User: A glutamine on one strand of this PilZ domain-containing protein touches both chains of an antibody Fv. How do mutations in the antibody affect the interface around it?

The target: MIQDTRRAPRRQPTDLVPVTDMLSEAQIGRLGNVSETGMLLLASVPLHDDALYQLRFALPERAGRATEIDVGVHLLWSEAAHAPGQAWAGFRFLTMSEPHRQRLRAWIAEEHLV

The starting antibody: VH: QVQLQESGPGLVKPSETLSLTCTVSGFSINYYFVHWVRQAPGKGLEWLGVILDDGYRNYNTPFTSRLTISVDTSKNQFSLKLSSVTAADTAVYYCARLDVVFFDHWGQGTLVTVSS VL: EIVLTQSPDFQSVTPKEKVTITCRASQSVAKLLHWYQQKPDQSPKLLIKHASELVSGIPSRFSGSGSGTDFTLTINSLEAEDAATYYCQQAVPFIVTFGQGTKLEIK

This is the structural model for those sequences.
Amino acid sequence: MIQDTRRAPRRQPTDLVPVTDMLSEAQIGRLGNVSETGMLLLASVPLHDDALYQLRFALPERAGRATEIDVGVHLLWSEAAHAPGQAWAGFRFLTMSEPHRQRLRAWIAEEHLV
Amino acid sequence: QVQLQESGPGLVKPSETLSLTCTVSGFSINYYFVHWVRQAPGKGLEWLGVILDDGYRNYNTPFTSRLTISVDTSKNQFSLKLSSVTAADTAVYYCARLDVVFFDHWGQGTLVTVSS
Amino acid sequence: EIVLTQSPDFQSVTPKEKVTITCRASQSVAKLLHWYQQKPDQSPKLLIKHASELVSGIPSRFSGSGSGTDFTLTINSLEAEDAATYYCQQAVPFIVTFGQGTKLEIK
Repeated sequence: MIQDTRRAPRRQPTDLVPVTDMLSEAQIGRLGNVSETGMLLLASVPLHDDALYQLRFALPERAGRATEIDVGVHLLWSEAAHAPGQAWAGFRFLTMSEPHRQRLRAWIAEEHLV
Repeated sequence: QVQLQESGPGLVKPSETLSLTCTVSGFSINYYFVHWVRQAPGKGLEWLGVILDDGYRNYNTPFTSRLTISVDTSKNQFSLKLSSVTAADTAVYYCARLDVVFFDHWGQGTLVTVSS
Repeated sequence: EIVLTQSPDFQSVTPKEKVTITCRASQSVAKLLHWYQQKPDQSPKLLIKHASELVSGIPSRFSGSGSGTDFTLTINSLEAEDAATYYCQQAVPFIVTFGQGTKLEIK
């Protein structure tokens, strides 16, 4: 049992996954990695500290299908990235429908299968 | 089955505190937030507020001084307290589950009458 | 705060007619505008999400359209059970507002 630390498993997509702000309808960056409880974004626009967002991304799945995930999030931190105009942003999930959460959980679990 | 059920006293005296409970089942309260909405007789829907899992509270502005929303995760319960009530607070009170941007499930509502 | 203004407040309608209800937002909500039906003594019921997506189980005579600030709910051939009050709603950025409601009654 490993379990002095307990973090949800994370998966990083192998392809670029754009992330859209549902209100502005603009791409705000691309998905870094994601867990059942949060996501990392490589942001291409300025973000507001401690702000809440509603975001959408297409979860890449086997056989070329993609599932749109809608999620309410809270920006926890941001940090300048190497490239000018980009920042790493860490979000925790606040709200997600049960079907989307189950699909995300299954998608993450695929990486942990042999 | 997703279910939300409001409960609490149907009659509250003026100047006292209205206190309601929403008991939920069929979903994880770690991943959904339950909002409170009310409707005065013959009037429209009025959003009251929500509490997030980290204790962050988002209340409709007219209620910020009187409203407290809390959650008890061990009981699957959300609570609403509205202090210093008047007859204007007579309404049906709903709890409703927000799916990111829309309410997909509502409780049955409970009428609270503020009267001497 | 984003204000939603519905029109009309009240409409007396004849069965089989087409009914149109509008919702105007004080600032853009993109397609994040949702419609509810509420019958007397009942909880609201979600009809349309994201401006135009019909919820499963809702009759196809209901449709929604619009984006930005101007939105429309349409009932293409009104039935008697459609007599109700209709509300639009938005929740971006995490502050919820409803329109004031549109009451439909059968003539």

Model: All the structures and outcomes here are computed predictions, with no binding measurements behind them. That glutamine is target Gln54. Antibody residues are labelled heavy or light, and numbering runs sequentially along each chain.

User: The first step is heavy Tyr32Leu. What happens?

Model: This CDR-H1 tyrosine lies against target Met96, Ser97 and Glu98, hydrogen bonding to the Glu98 backbone. The modelled interaction hardly changes. Leucine only grazes those residues, and light Ala30 loses target Leu23, so the ring's contacts seem dispensable. The starting design stays.

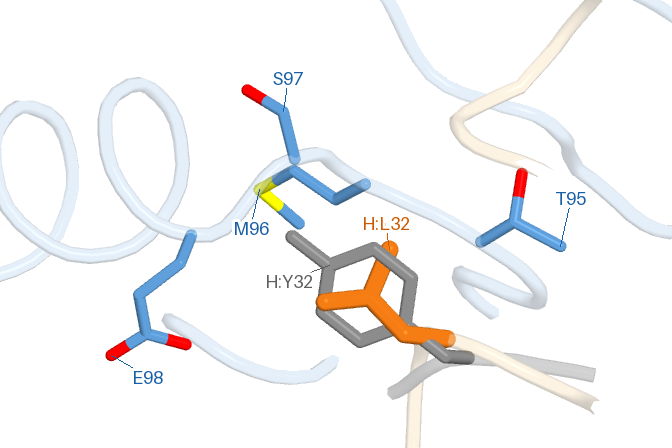
Heavy Tyr32Leu, with the old side chain gray, the new one orange, and target Met96, Ser97 and Glu98 blue. Each close-up shows one of several predicted models, with close polar atoms joined by dashes; only those that persist from model to model count as bonds in the text.

User: And light Phe94Asn?

Model: The ring, in CDR-L3, rests on target Leu52 and Gln54. With asparagine the modelled interaction gets much weaker, and no reliable placement emerges. A small polar group probably cannot cover this strand surface, and phenylalanine is retained.

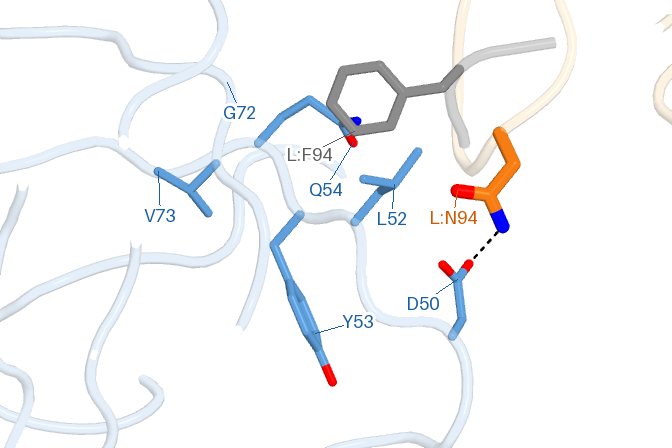
Light Phe94Asn with target Leu52, Gln54 and Gly72.

User: What about light His50Asn?

Model: From CDR-L2, histidine brushes target Met22, Arg56 and Asp70. The modelled interaction holds steady. Asparagine keeps only a faint contact with Arg56, suggesting a peripheral position, and is not adopted.

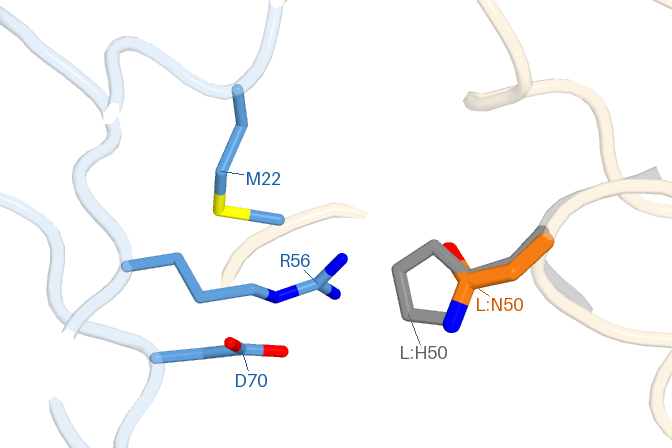
Light His50Asn with target Met22, Arg56 and Asp70.

User: How does light Ala30Val + light Leu32Ile fare?

Model: In CDR-L1, the alanine meets target Leu23 and Glu25, and the leucine meets target Met22 and Leu23. The pair weakens the modelled interaction greatly and is dropped. No dependable pose remains. Branching near the backbone may fit this target loop poorly, though either mutation could be responsible.

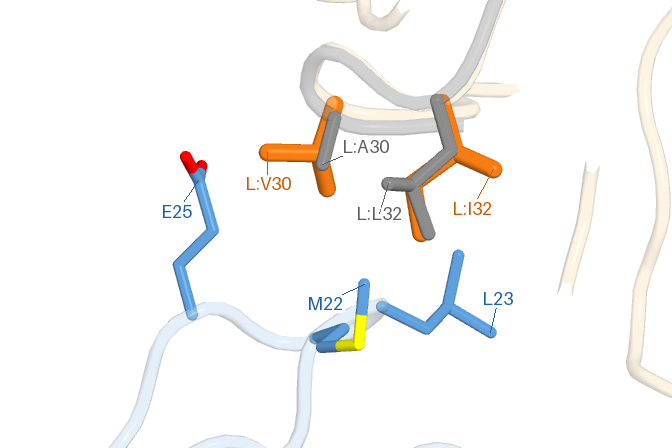
Light Ala30Val + light Leu32Ile, laid onto the earlier pose, with target Met22, Leu23 and Glu25.

User: And heavy Tyr31Glu + heavy Phe33Tyr + light Val29Met?

Model: Heavy Tyr31 leans on target Arg101 and shares a backbone hydrogen bond with Met96. Heavy Phe33 covers target Leu94 and Thr95, while light Val29 skims target Leu23. The modelled interaction becomes far weaker, so none is kept. The complex is too uncertain to reveal a cause.

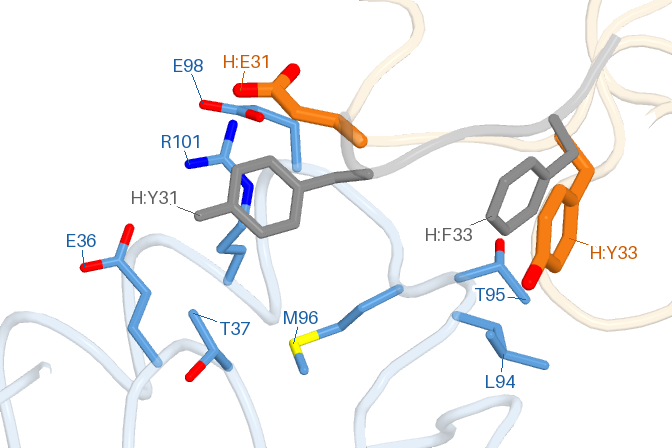
Heavy Tyr31Glu + heavy Phe33Tyr, laid onto the earlier pose, with target Leu94, Thr95, Met96 and Arg101.

User: What comes of heavy Asp53Pro + heavy Val100Leu + light Ala91Asp?

Model: The aspartate, in CDR-H2, forms a salt bridge with target Arg92. The valine, in CDR-H3, nestles among target Gln54, Asp70, Val71 and Thr95, and the alanine's backbone bonds to target Gln54. A much weaker modelled interaction rules this set out. Without a trustworthy pose, a lost salt bridge, crowding and a buried charge are all just possibilities.

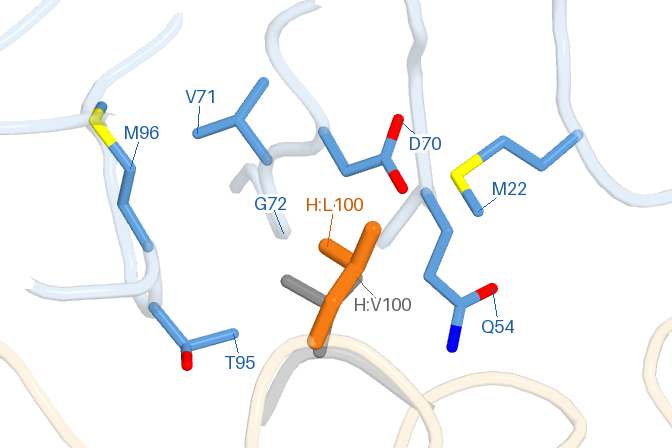
Heavy Val100Leu, laid onto the earlier pose, with target Gln54, Asp70, Val71 and Thr95.

User: What about heavy Val100His alone?

Model: It replaces that same valine beside target Gln54 and Val71, and the modelled interaction gets weaker. Histidine hydrogen bonds to target Gln54 and touches Met22, Asp70 and Val71, but heavy Tyr31 loses its backbone bond to target Met96. The bulkier ring may shift the heavy chain, so valine stays.

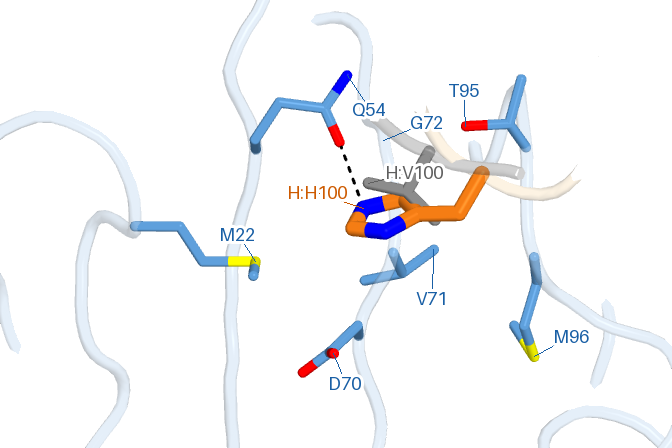
Heavy Val100His with target Met22, Gln54, Asp70 and Val71.

User: And heavy Tyr31Arg?

Model: The tyrosine lies along target Arg101, its backbone paired with Met96. The modelled interaction weakens sharply, leaving no settled pose. Losing the ring and facing a like charge could both contribute. Tyrosine remains.

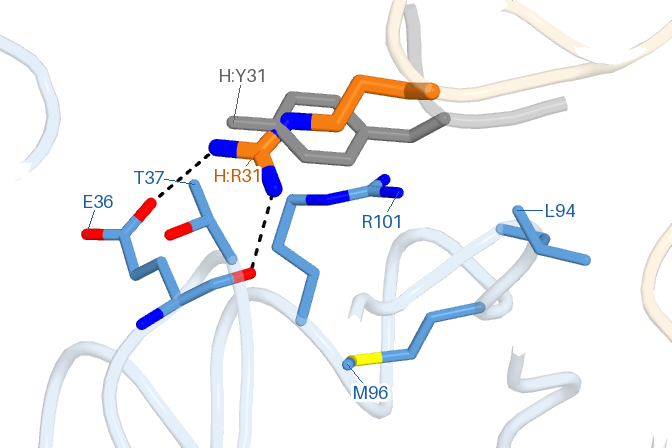
Heavy Tyr31Arg with target Glu36, Met96 and Arg101.

User: What does light Val92Pro do?

Model: This CDR-L3 valine touches target Leu23. Here the modelled interaction gets much weaker, and the mutation is discarded. No reliable contacts are available to explain it, though proline may constrain the loop unfavorably in this particular sequence.

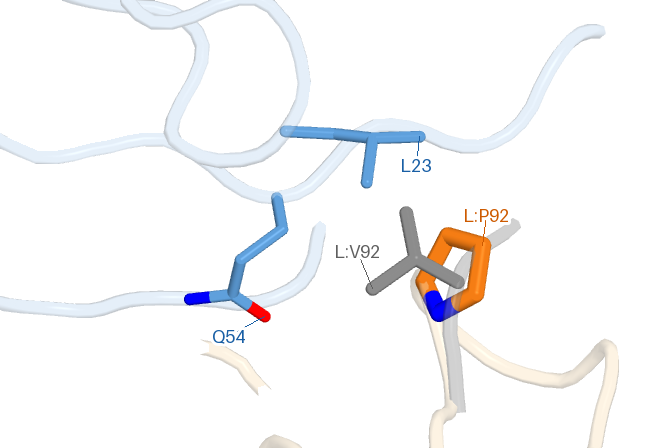
Light Val92Pro with target Leu23 and Gln54.

User: And heavy Asp54Glu?

Model: The aspartate, in CDR-H2, sits against target Arg92 in a salt bridge. The modelled interaction gets much stronger, making this the best design so far. Yet glutamate has no steady target contact, heavy Asp99 loses its packing with target Ser97, and heavy Val100 loses its packing with target Thr95. The contacts do not explain the gain.

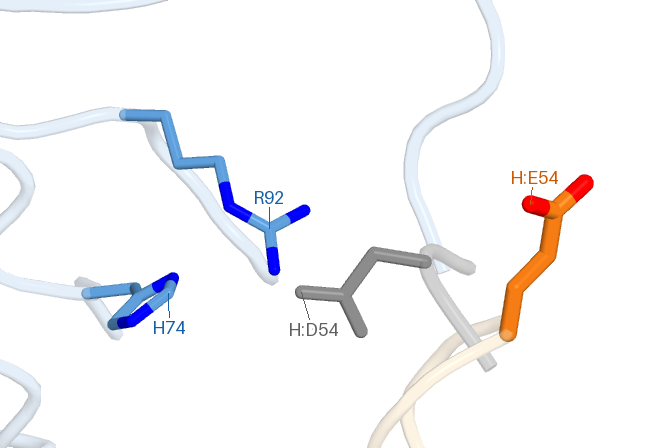
Heavy Asp54Glu with target His74 and Arg92.

User: How about heavy Tyr56Lys + heavy Asn58Leu?

Model: Also in CDR-H2, the tyrosine bonds to the backbone of target Asp50 and rests on Leu52, while the asparagine has no lasting contact. Together the mutations strengthen the modelled interaction, and both carry forward. Lysine lightly touches target Asp50 and His74, and leucine grazes target Leu52. A positive charge near an acid might help, as might the added hydrophobic surface.

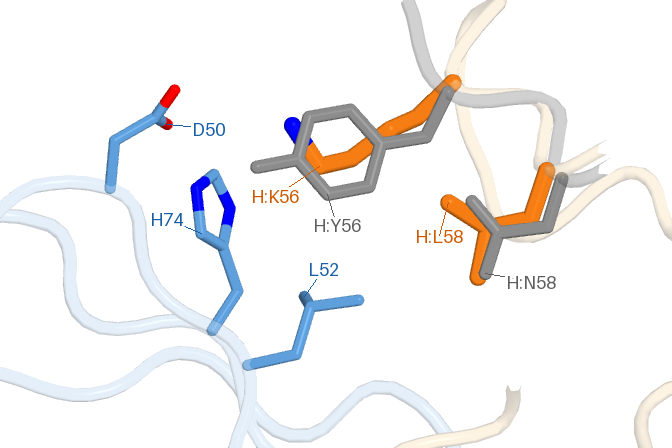
Heavy Tyr56Lys + heavy Asn58Leu with target Asp50, Leu52 and His74.

User: And heavy Val100Trp + light Ser28Asn + light Phe94Leu?

Model: The valine now contacts target Gln54, Asp70 and Val71, the CDR-L1 serine skims target Leu23, and the phenylalanine spans target Leu52, Gln54, Gly72 and Thr95. The modelled interaction comes out far weaker, and the set is dropped.

Tryptophan reaches target Met96 and Ser97, leucine meets target Leu94 and Thr95, and both leave Gln54. Asparagine hydrogen bonds to target Glu25 and the Leu23 backbone. Heavy Tyr31 loses its hold on target Thr95, Met96 and Arg101, suggesting that reshaping the center displaces the antibody.

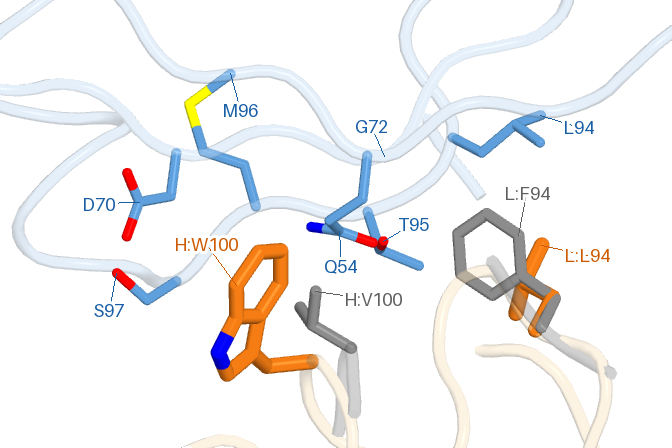
Heavy Val100Trp + light Phe94Leu, with the old antibody laid onto the new pose, beside target Gln54, Asp70 and Thr95.

User: What follows from heavy Phe33Leu + heavy Asp53Glu + light Pro93Phe?

Model: Beforehand, the phenylalanine covers target Leu94 and Thr95, the aspartate pairs with target Arg92, and the CDR-L3 proline touches target Leu52. The modelled interaction gets stronger, and this becomes the best design so far.

Heavy Leu33 keeps target Thr95, while heavy Glu53 retains the salt bridge and adds a hydrogen bond to target His74, plausibly through its longer reach. Light Phe93 lies on target Leu23 and bonds through its backbone to Gln54. Elsewhere, heavy Tyr31 gains a bond to the target Glu36 backbone. This step alone cannot divide the credit.

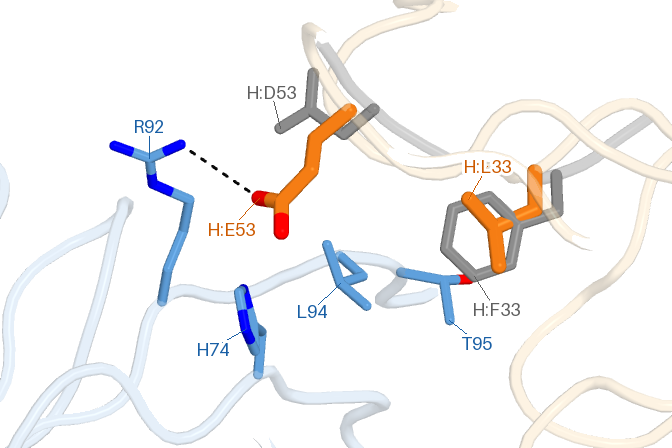
Heavy Asp53Glu + heavy Phe33Leu with target His74, Arg92, Leu94 and Thr95.

User: And heavy Leu58Ile + light Lys31Phe + light Phe94Thr?

Model: The leucine and lysine only brush target Leu52 and Glu25, respectively, whereas the ring covers target Leu52, Gln54, Gly72, Leu94 and Thr95. The modelled interaction weakens, so nothing carries forward. Isoleucine stays marginal and light Phe31 gains target Met22, Glu25 and Arg56, but threonine scarcely reaches the strands. Heavy Val100 and light Ala91 lose their backbone bonds to target Gln54. Removing the central ring is a likely cause, though it is not isolated here.

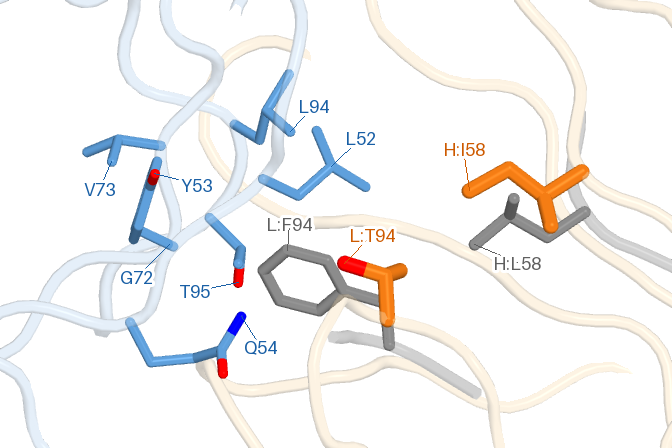
Light Phe94Thr + heavy Leu58Ile with target Leu52, Gln54, Gly72 and Thr95.

User: What about the reversal, heavy Leu33Phe?

Model: Leucine rests on target Thr95. Restoring phenylalanine makes the modelled interaction weaker. The ring regains target Leu94, and heavy Glu54 pairs with target Arg92, but heavy Tyr31, Leu52 and Lys56 lose contacts with target Glu36, Leu52 and His74, respectively. Leucine stays, and may let its neighbors settle closer.

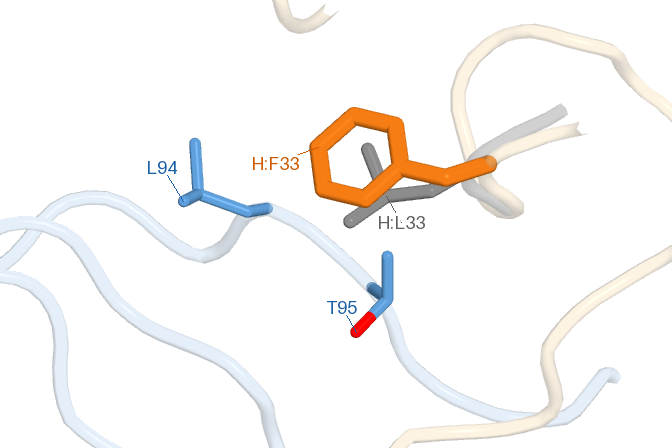
Heavy Leu33Phe with target Leu94 and Thr95.

User: And heavy Leu58Asn + light Val92Pro + light Phe93Gly?

Model: The leucine grazes target Leu52. Both light residues touch target Leu23, and the phenylalanine's backbone bonds to target Gln54. The modelled interaction is about the same, so the best design so far stands. Asparagine still grazes, proline keeps target Leu23, glycine keeps the backbone bond, and heavy Lys56 gains contacts with target Asp50 and Leu52. Proline may be tolerated now because its neighbor is a flexible glycine instead of another proline.

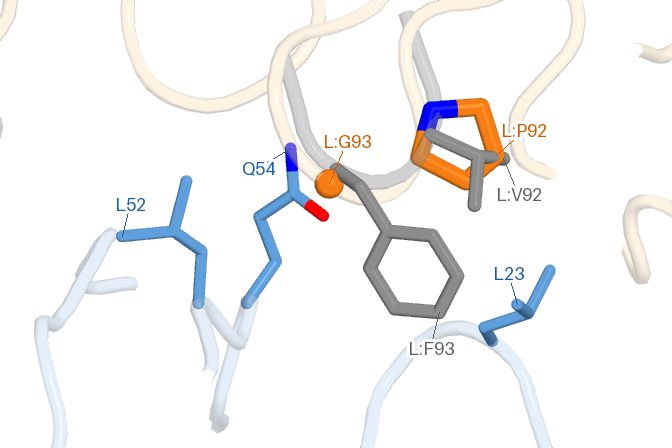
Light Phe93Gly + light Val92Pro with target Leu23, Leu52 and Gln54.

User: What does light Ser28Trp do?

Model: Serine makes a glancing contact with target Leu23. The modelled interaction is essentially unchanged. Tryptophan hydrogen bonds to that residue's backbone, perhaps too near the solvent to matter, and is not kept.

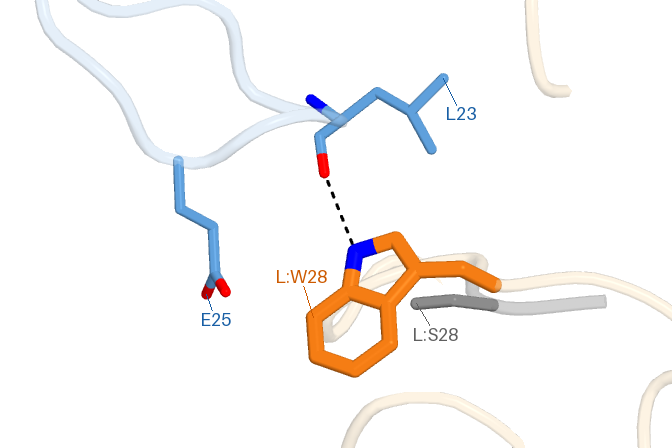
Light Ser28Trp with target Leu23 and Glu25.

User: Which design is best overall?

Model: It carries heavy Phe33Leu + Asp53Glu + Asp54Glu + Tyr56Lys + Asn58Leu, along with light Pro93Phe. Its modelled interaction is much stronger than the starting design's, and its interface is predicted with confidence.

Its sequence: VH: QVQLQESGPGLVKPSETLSLTCTVSGFSINYYLVHWVRQAPGKGLEWLGVILEEGKRLYNTPFTSRLTISVDTSKNQFSLKLSSVTAADTAVYYCARLDVVFFDHWGQGTLVTVSS VL: EIVLTQSPDFQSVTPKEKVTITCRASQSVAKLLHWYQQKPDQSPKLLIKHASELVSGIPSRFSGSGSGTDFTLTINSLEAEDAATYYCQQAVFFIVTFGQGTKLEIK

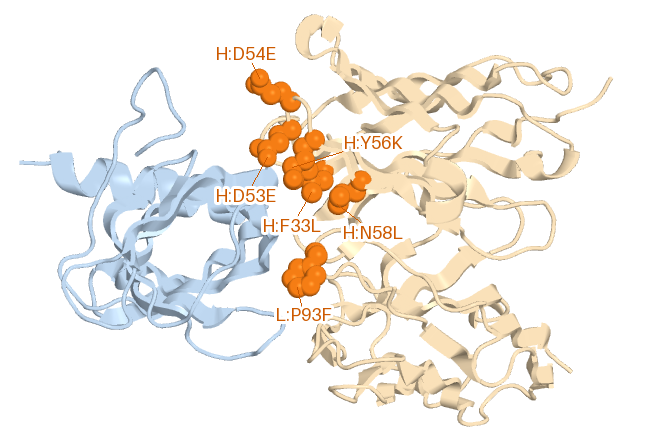
The whole complex, with the target pale blue, the antibody pale orange and side chains that differ from the start as orange spheres.

User: So what does this target want from a binder?

Model: The predictions favor surrounding target Gln54 with backbone hydrogen bonds, from heavy Val100, light Ala91 and light Phe93. Among the side chains tried, they prefer compact valine at heavy 100 and aromatic phenylalanine at light 94, spread across the strands. On one flank they favor heavy Tyr31 against target Arg101, and leucine over phenylalanine at heavy 33. On the other, nonpolar light Ala30 and Leu32 cover the loop around target Leu23.

In the favored CDR-H2, heavy Glu53 pairs with target Arg92 and heavy Lys56 with target Asp50, although neither is tested alone. Glutamate is preferred to aspartate at heavy 54, for no evident structural reason.

The predictions argue against bulk at heavy 100, charge at heavy 31, smaller residues at light 94, and adjacent prolines at light 92 and 93. Extra contacts at the rim seem to offer little, especially when those around target Gln54 are lost.